The starting design is a nanobody of 116 residues, aimed at NAD(P)H dehydrogenase (quinone) from Phaseoleae, an enzyme that passes electrons from NAD(P)H to quinones. The target sequence used here may be one domain of the protein. Every structure and every verdict on binding below comes out of a computer model; nothing has been measured at the bench.

Target sequence: MAVKIYIVYYSMYGHIEKLAKKVQEGVNSVEGAEATLWQVPETLPSEELAKLRALPKSIVPIIHPNQLPEADSFIFGFPTRFGMMAAQFKAFLDSTEELCKTQRLAGKSAGIITSTSSQGGGQETTVLTAITPLAHHGMIFVPFGIRFAYSNEFGNVKEVKGGSPYGAGTYAEREGPTSIESMHAFDHGYYFANITKQLKEATA

Starting design: EVQLQASGGGLVQAGGSLRLSCAASRSISSMDRMGWYRQAPGKQRELVASIARKDYTDYPDSVKGRFAISRDNAENTVYLQMNSLKPEDTAVYYCNTIRNFYEEFWGQGTQVTVSS

In silico complex, binder last:
């Protein structure tokens, strides 16, 4: 059977959603792996969303915490707020208390993708602070590493790029991920899917 | 070790076409990604086209619709078809491949010069 990867994200302006779709392509390019996209619930009332000019939620289904044990592994995605994950994603993680008490997610792997609105805007600290709830669930954080970023040393180093060794990322000031950011997200998904397969095969 | 040989560069008038080839010494069917990059004098090397497993492709906006990457696994060759060339496309073009996520191999460049 194919390994099941849930990509679970919050996206207010579509940037994380576009990045998550590229990660999904990367996972799905791996034989014996498949990725499903999920959104987490919104926490803000509609009048606040209107003031923020948030986009309507897409047709991607809303996940319930009880669905998390169905997956072999996860990629979590969220915008950066003050160097941490968006509150909507934290609220979803708070709703996983029963899973944490029973350790239903222990041993499963997780990767992280982020967006930020500025250079130096906390894309690395956002991942590092998001590892804390993974640790409480007994999950394994899977980084992307520096290989892809290093392998693009001939690329345009003066171009502002999202992403870090912790995972794929995008800058939210654009219409969508750049070609480099999209390639990084695809490769992150591909790498993550292969790691998931290796971990699952090792426990078989 | 994967050796890559890029060829097909040359002088062409604006609006013209060229097809670049990148021949690999190993099977390309096992590569995670193959790409074309270019570097103009005084500029950083930049992505031009990329092809990943199951033929997922990526292009920057500057060449989208004009350039097409493809591969022929039987010939162990990746191609870059360049149409509607502009003087701004003048650069040395390089191909690369990535194996096992992190084994990166680069070819020698081929010069493309587009005259006005």
């Amino acid at each position: 059977m194919a390994v099941k990867i849930y990509i679970v994200y919050y996206s207010m302006y579509g940037h994380i959603e576009k990045l998550a779709k590229k990660v999904q392509e990367g996972v799905n390019s791996v034989e014996g792996a498949e990725a499903t996209l999920w959104q987490v619930p919104e926490t803000l009332p509609s009048e606040e969303l209107a003031k923020l000019r948030a986009l309507p939620k897409s047709i991607v289904p809303i996940i319930h915490p009880n669905q998390l044990p169905e997956a072999d592994s996860f990629i979590f995605g969220f915008p950066t707020r003050f160097g941490m994950m968006a509150a909507q994603f934290k609220a979803f993680l708070d709703s996983t208390e029963e899973l944490c008490k029973t350790q239903r997610l222990a041993g499963k792997s997780a990767g992280i993708i982020t967006s930020t609105s500025s250079q130096g805007g906390g894309q690395e600290t956002t991942v590092l602070t998001a590892i804390t709830p993974l640790a409480h669930h007994g999950m394994i954080f899977v980084p992307f590493g520096i290989r892809f970023a290093y392998s693009n040393e001939f690329g345009n180093v003066k171009e502002v790029k999202g992403g870090s060794p912790y995972g794929a990322g995008t800058y939210a000031e654009r219409e969508g991920p750049t070609s480099i950011e999209s390639m990084h997200a695809f490769d992150h998904g591909y790498y993550f899917a292969n790691i998931t397969k290796q971990l699952k095969e090792a426990t078989a | 070790e994967v050796q890559l040989q890029a060829s097909g560069g040359g002088l062409v008038q604006a609006g013209g076409s060229l097809r670049l080839s990148c021949a690999a010494s190993r099977s390309i069917s096992s590569m995670d990604r193959m790409g074309w990059y270019r570097q103009a004098p005084g500029k950083q090397r930049e992505l031009v086209a990329s092809i990943a497993r199951k033929d997922y492709t990526d292009y920057p906006d500057s060449v989208k619709g004009r350039f097409a990457i493809s591969r022929d696994n039987a010939e162990n060759t990746v191609y870059l078809q360049m149409n509607s060339l502009k003087p701004e496309d003048t650069a040395v073009y390089y191909c690369n491949t990535i194996r096992n996520f992190y084994e990166e191999f680069w070819g020698q460049g081929t010069q493309v010069t587009v005259s006005s």

The modelled nanobody sits mostly on target helices, with a few loop residues at the edge. In CDR1, the binder's Asp32 hydrogen-bonds to the target's Tyr190, and its Arg33 forms a salt bridge with the target's Asp187 while lying against Met183. In CDR2, Ser50 touches target Met183, Ala52 rests on Phe186, Arg53 meets Tyr190, Lys54 and Tyr56 reach Ser29, and Asp58 pairs with Lys22. In CDR3, the binder's Phe101 nestles among target Tyr190, Tyr191 and Asn194, and Tyr102 covers Arg147. Framework residues Gln44, Arg45, Leu47 and Trp106 add contacts at the rim.

This is the first parent sequence. Each round makes one edit to the current parent, and an edit is carried forward only if the prediction favors it.

## Round 1: E104D

The edit shortens an acidic CDR3 side chain, and the model sees no real change in binding. The parent sequence stays. Glu104 has no steady partner on the target, and Asp104 only grazes the target's Ser151. The charge is the same and little contact is at stake, which probably explains the neutral result.

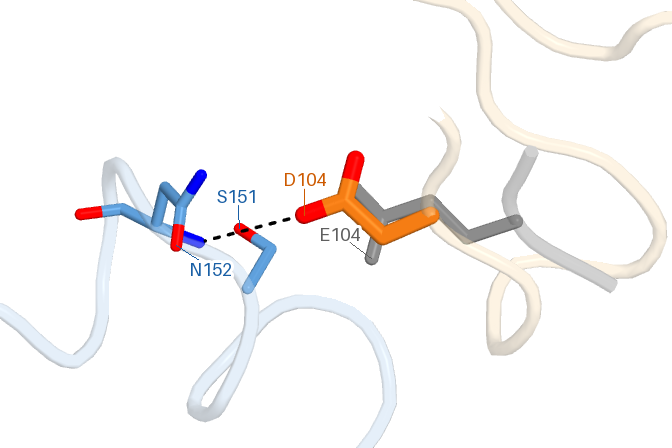
Close-up of E104D with the target's Ser151 and Asn152; the old side chain is gray, the new one orange and the target's residues blue. Each close-up shows one of several predicted models, with close polar atoms joined by dashes; the text follows the consensus of the predictions, so the two can differ.

## Round 2: R33I

Replacing this CDR1 arginine with isoleucine is predicted to be very harmful, and the parent sequence is kept. Arg33 lies against the target's Met183 and forms a salt bridge with its Asp187. With Ile33 the model no longer settles on a placement it trusts, so there are no new contacts to read. A likely reason is that isoleucine, having no charge, cannot answer Asp187.

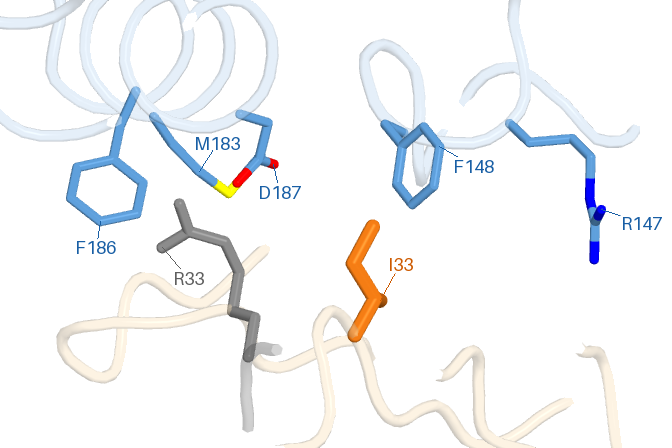
Close-up of R33I with the target's Arg147, Phe148, Met183, Phe186 and Asp187.

## Round 3: I98V

This edit trims a greasy CDR3 side chain slightly, and it is predicted to be harmless, neither gaining nor losing. The parent sequence does not change. Ile98 brushes the target's Phe148; Val98 brushes Tyr150 instead. Both side chains are apolar and both contacts are faint, so a near-tie is unsurprising.

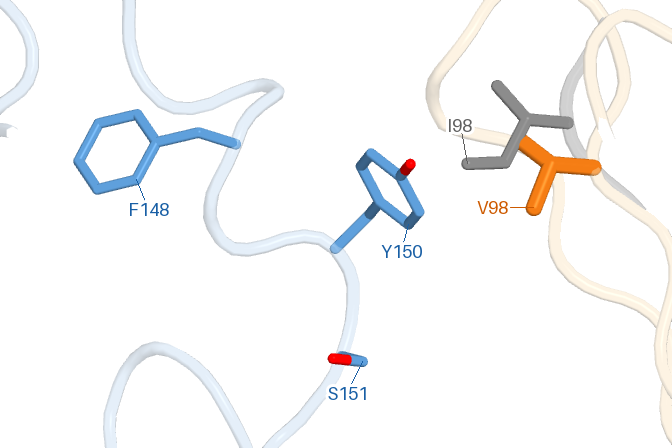
Close-up of I98V with the target's Phe148, Tyr150 and Ser151.

## Round 4: A52I

Here a small CDR2 residue becomes a larger one, and the edited design is less likely to bind, by the model. The parent sequence keeps Ala52, which rests on the target's Phe186. With Ile52 the predicted complex loses its reliable placement. Isoleucine is apolar too, so size is the more plausible problem: there may be no room for the extra bulk.

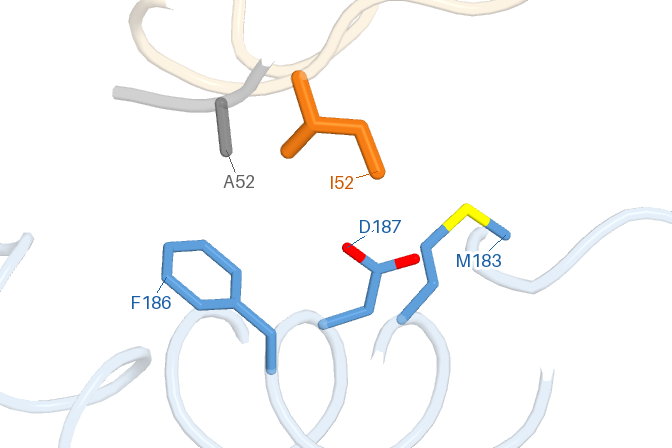
Close-up of A52I with the target's Met183, Phe186 and Asp187.

## Round 5: Y102W

Exchanging one CDR3 aromatic for another leaves predicted affinity about where it was, so the edit is not carried forward. Tyr102 covers the target's Arg147, and Trp102 does the same. A flat aromatic ring suits a positively charged arginine, and both residues offer one, which may be why the model barely separates them.

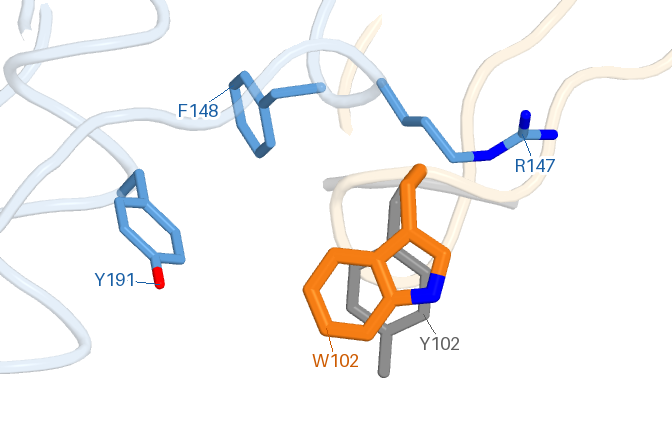
Close-up of Y102W with the target's Arg147, Phe148 and Tyr191.

## Round 6: E104Q

Position 104 comes up again, this time with the charge removed and the length kept. The modelled interaction is neither stronger nor weaker, and the parent sequence stands. Gln104 makes only a glancing contact with the target's Ser151, where Glu104 has no lasting partner. Shortening the side chain and neutralizing it both leave the prediction level, so in this parent neither feature seems to matter much.

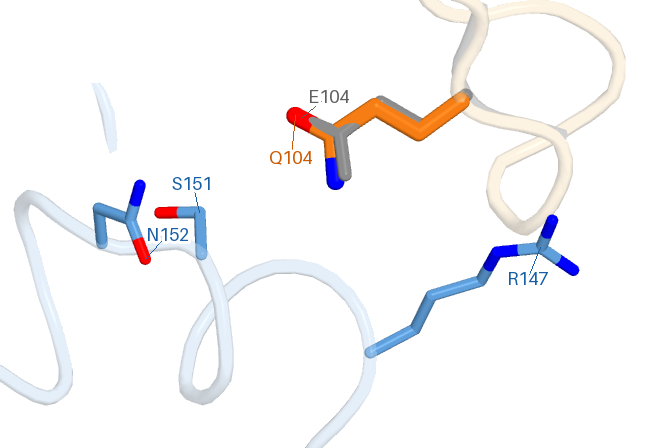
Close-up of E104Q with the target's Arg147, Ser151 and Asn152.

## Round 7: R33K

Lysine in place of the CDR1 arginine comes out behind in the prediction, and Arg33 stays in the parent sequence. Arg33 holds the target's Asp187 through a salt bridge and touches Met183; with Lys33 the model again finds no placement it can stand behind. Lysine keeps the positive charge, so charge alone does not seem to be enough here. The loss is smaller than with isoleucine, which fits the idea that charge is still part of what the site asks for.

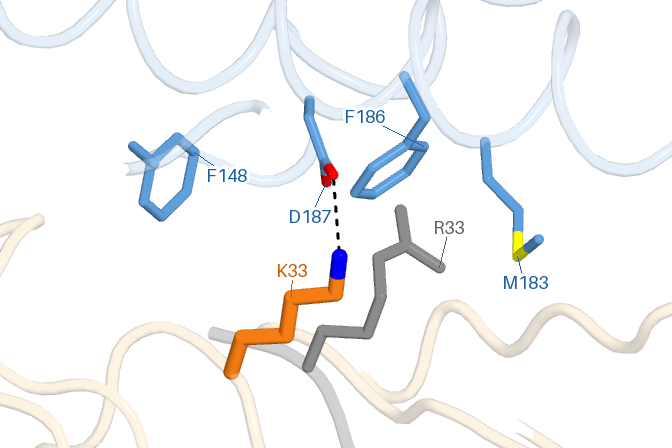
Close-up of R33K with the target's Phe148, Met183, Phe186 and Asp187.

## Round 8: D58F

This edit turns an acidic CDR2 residue into an aromatic one, and it comes out ahead in the prediction. Phe58 joins the parent sequence. Asp58 pairs with the target's Lys22 and touches Met183. Phe58 gives up the salt bridge and lies against Met183 and Phe186, while the binder's Ser50 loses its own contact with Met183. The likely gain is a large apolar ring set against apolar target side chains, worth more to the model than the charge pair.

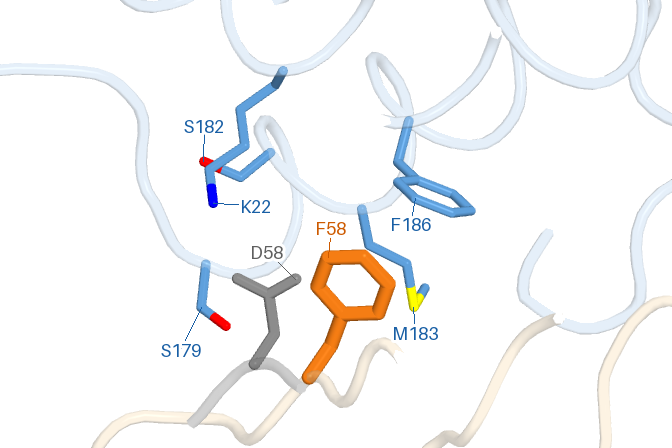
Close-up of D58F with the target's Lys22, Ser179, Ser182, Met183 and Phe186.

## Round 9: F58L

Leucine at the position just changed is predicted to be harmful, so the parent sequence keeps Phe58. Phe58 touches both Met183 and Phe186 on the target; Leu58 keeps Met183 and lets Phe186 go. Leucine is apolar but smaller and has no ring, so it probably covers less of this patch.

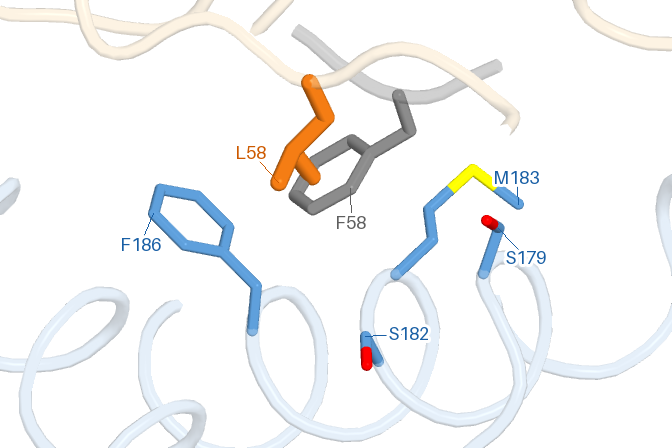
Close-up of F58L with the target's Ser179, Ser182, Met183 and Phe186.

## Round 10: R53P

Proline replaces a charged CDR2 residue, and predicted affinity increases. The parent sequence now carries Pro53 as well as Phe58. Arg53 both hydrogen-bonds to the target's Tyr190 and lies against it; Pro53 keeps only the second of these. On contacts alone this looks like a loss, so they do not account for the gain.

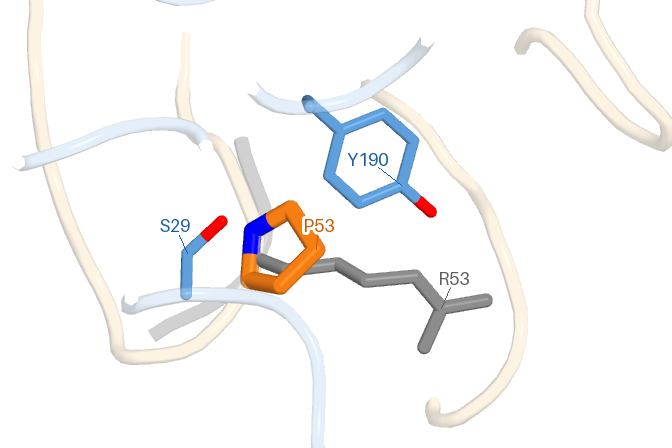
Close-up of R53P with the target's Ser29 and Tyr190.

## Round 11: S50V

With valine in place of this small polar CDR2 residue, the design is more likely to bind, by the model, and the edit is carried forward. Ser50 only skims the target's Met183, whereas Val50 sits firmly against it. Nearby, the binder's Phe58 picks up the target's Ser182, but Lys54 loses its hydrogen bond to the backbone of Asn28 and Tyr56 loses Ser29. An apolar side chain is a better match for methionine than serine is, and that may outweigh the losses.

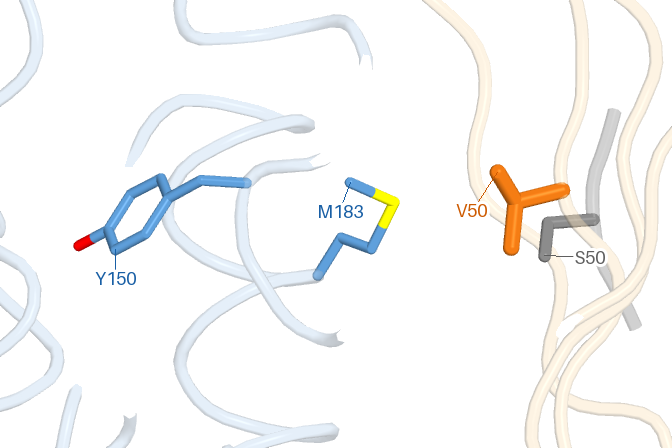
Close-up of S50V with the target's Tyr150 and Met183.

## Round 12: P53Y

Tyrosine in place of the CDR2 proline falls far behind in the prediction, and the parent sequence holds on to Pro53. Pro53 touches the target's Tyr190. Tyr53 touches both Tyr190 and Ser29, and the binder's Tyr56 regains its own contact with Ser29. The modelled interaction therefore weakens sharply while contacts are added, and the contact list does not say why.

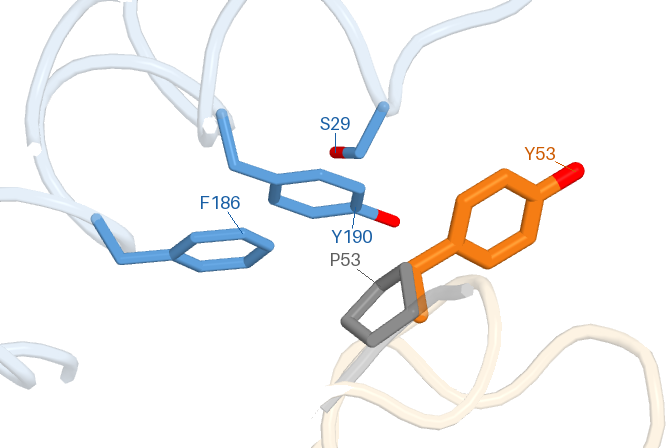
Close-up of P53Y with the target's Ser29, Phe186 and Tyr190.

## Round 13: P53K

Lysine at the same position is predicted to do about as well as proline, so the parent sequence is unchanged. Like Pro53, Lys53 lies against the target's Tyr190 and gains no other partner. The even result suggests that a positive charge is tolerated here but brings no advantage, and that proline is not strictly required.

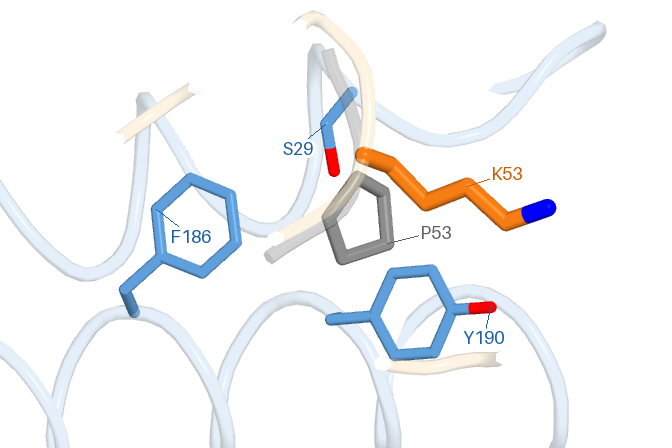
Close-up of P53K with the target's Ser29, Phe186 and Tyr190.

## Round 14: I98W

A much larger side chain goes into CDR3, and predicted affinity holds steady. Ile98 remains in the parent sequence, where it now lies against the target's Phe148. Trp98 keeps that contact and adds Arg147, yet the extra contact earns nothing in the model. Valine was also neutral here, in an earlier parent, so this spot seems tolerant of apolar side chains of quite different sizes.

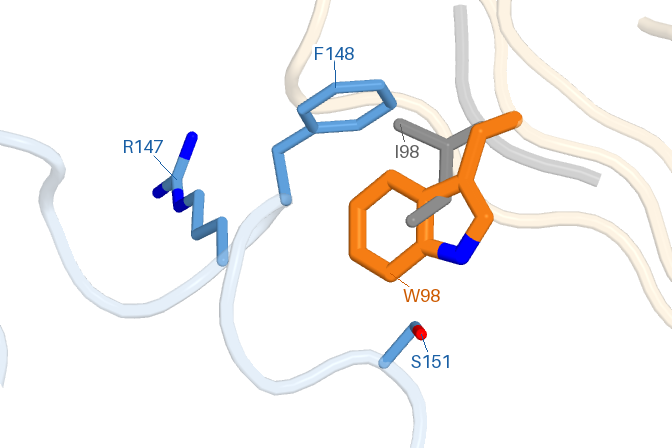
Close-up of I98W with the target's Arg147, Phe148 and Ser151.

## Round 15: P53I

Isoleucine for the CDR2 proline makes the modelled interaction weaker, and the edit is dropped. Pro53 touches the target's Tyr190; Ile53 touches Tyr190 and also Ser29. Tyrosine gained the same pair of contacts and also lost ground, while lysine stayed on Tyr190 alone and held level. Reaching Ser29 from position 53 does not appear to pay, though the contacts give no clear cause.

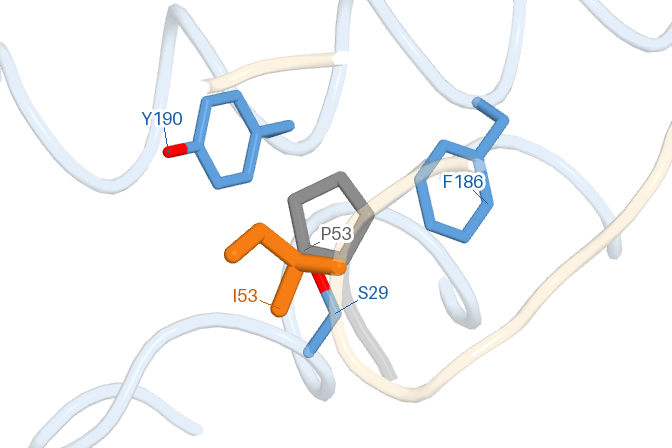
Close-up of P53I with the target's Ser29, Phe186 and Tyr190.

## Round 16: F58Y

Adding a hydroxyl to the CDR2 phenylalanine is predicted to be very harmful, and Phe58 stays. Phe58 lies against the target's Ser182, Met183 and Phe186. With Tyr58 the whole modelled placement shifts: the new side chain only grazes Ser179 and Met183, the backbone of the binder's Tyr59 loses its hydrogen bond to Ser179, and Phe101 gains Ile195. Tyrosine is still aromatic, so the added polar group is the likely trouble in a mostly apolar spot.

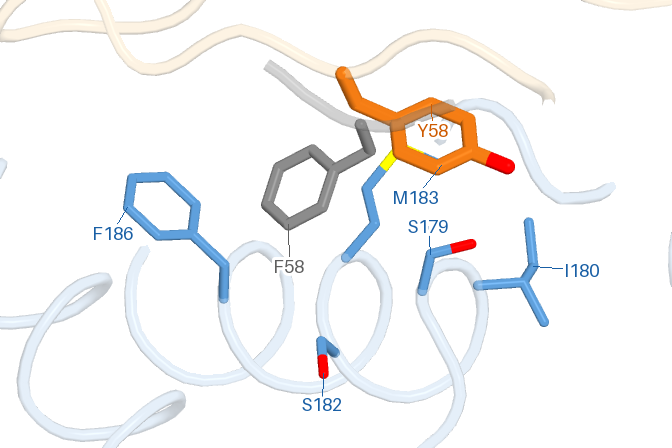
Close-up of F58Y with the target's Ser179, Ile180, Ser182, Met183 and Phe186.

The overall best is the parent sequence left standing, which differs from the starting design by D58F, R53P and S50V. It is predicted to bind far better than the start, though the model is only moderately confident in its interface.

Final design: EVQLQASGGGLVQAGGSLRLSCAASRSISSMDRMGWYRQAPGKQRELVAVIAPKDYTFYPDSVKGRFAISRDNAENTVYLQMNSLKPEDTAVYYCNTIRNFYEEFWGQGTQVTVSS

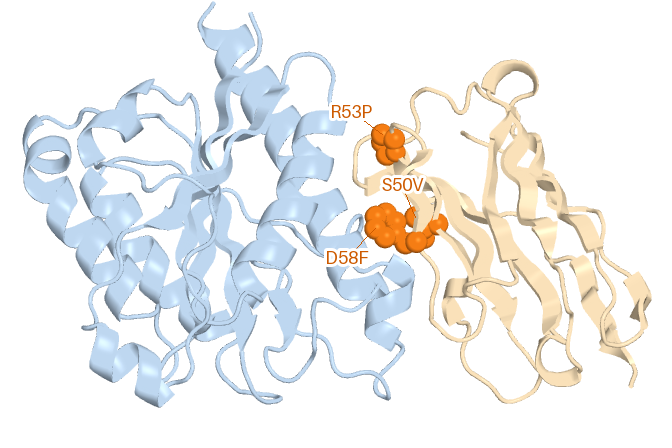
The whole final complex, with the target in pale blue, the binder in pale orange and the side chains that differ from the start as orange spheres.

## What this target wants from a binder

The predictions favor an apolar CDR2 surface over the target's Met183 and Phe186. Position 58 wants a phenylalanine: aspartate, leucine and tyrosine all do worse. Position 50 gains from valine over serine, the only pair compared there. Position 52 is best left as a small alanine, since isoleucine is predicted to hurt.

Position 33 calls for arginine, which meets the target's Asp187. Neither an apolar residue nor lysine replaces it in the model, though both were tried only in the starting design.

Position 53, facing the target's Tyr190, favors proline, with lysine about equal; arginine, isoleucine and tyrosine come out behind, for reasons the contacts leave open. In CDR3, positions 98, 102 and 104 accept the changes tried without a clear shift, so they look like poor places to seek large gains with similar swaps.

What to avoid, then, is extra bulk at position 52, a polar group at position 58 and the loss of Arg33. A longer contact list is also no guarantee: at position 53, two edits that add contacts are predicted to weaken binding.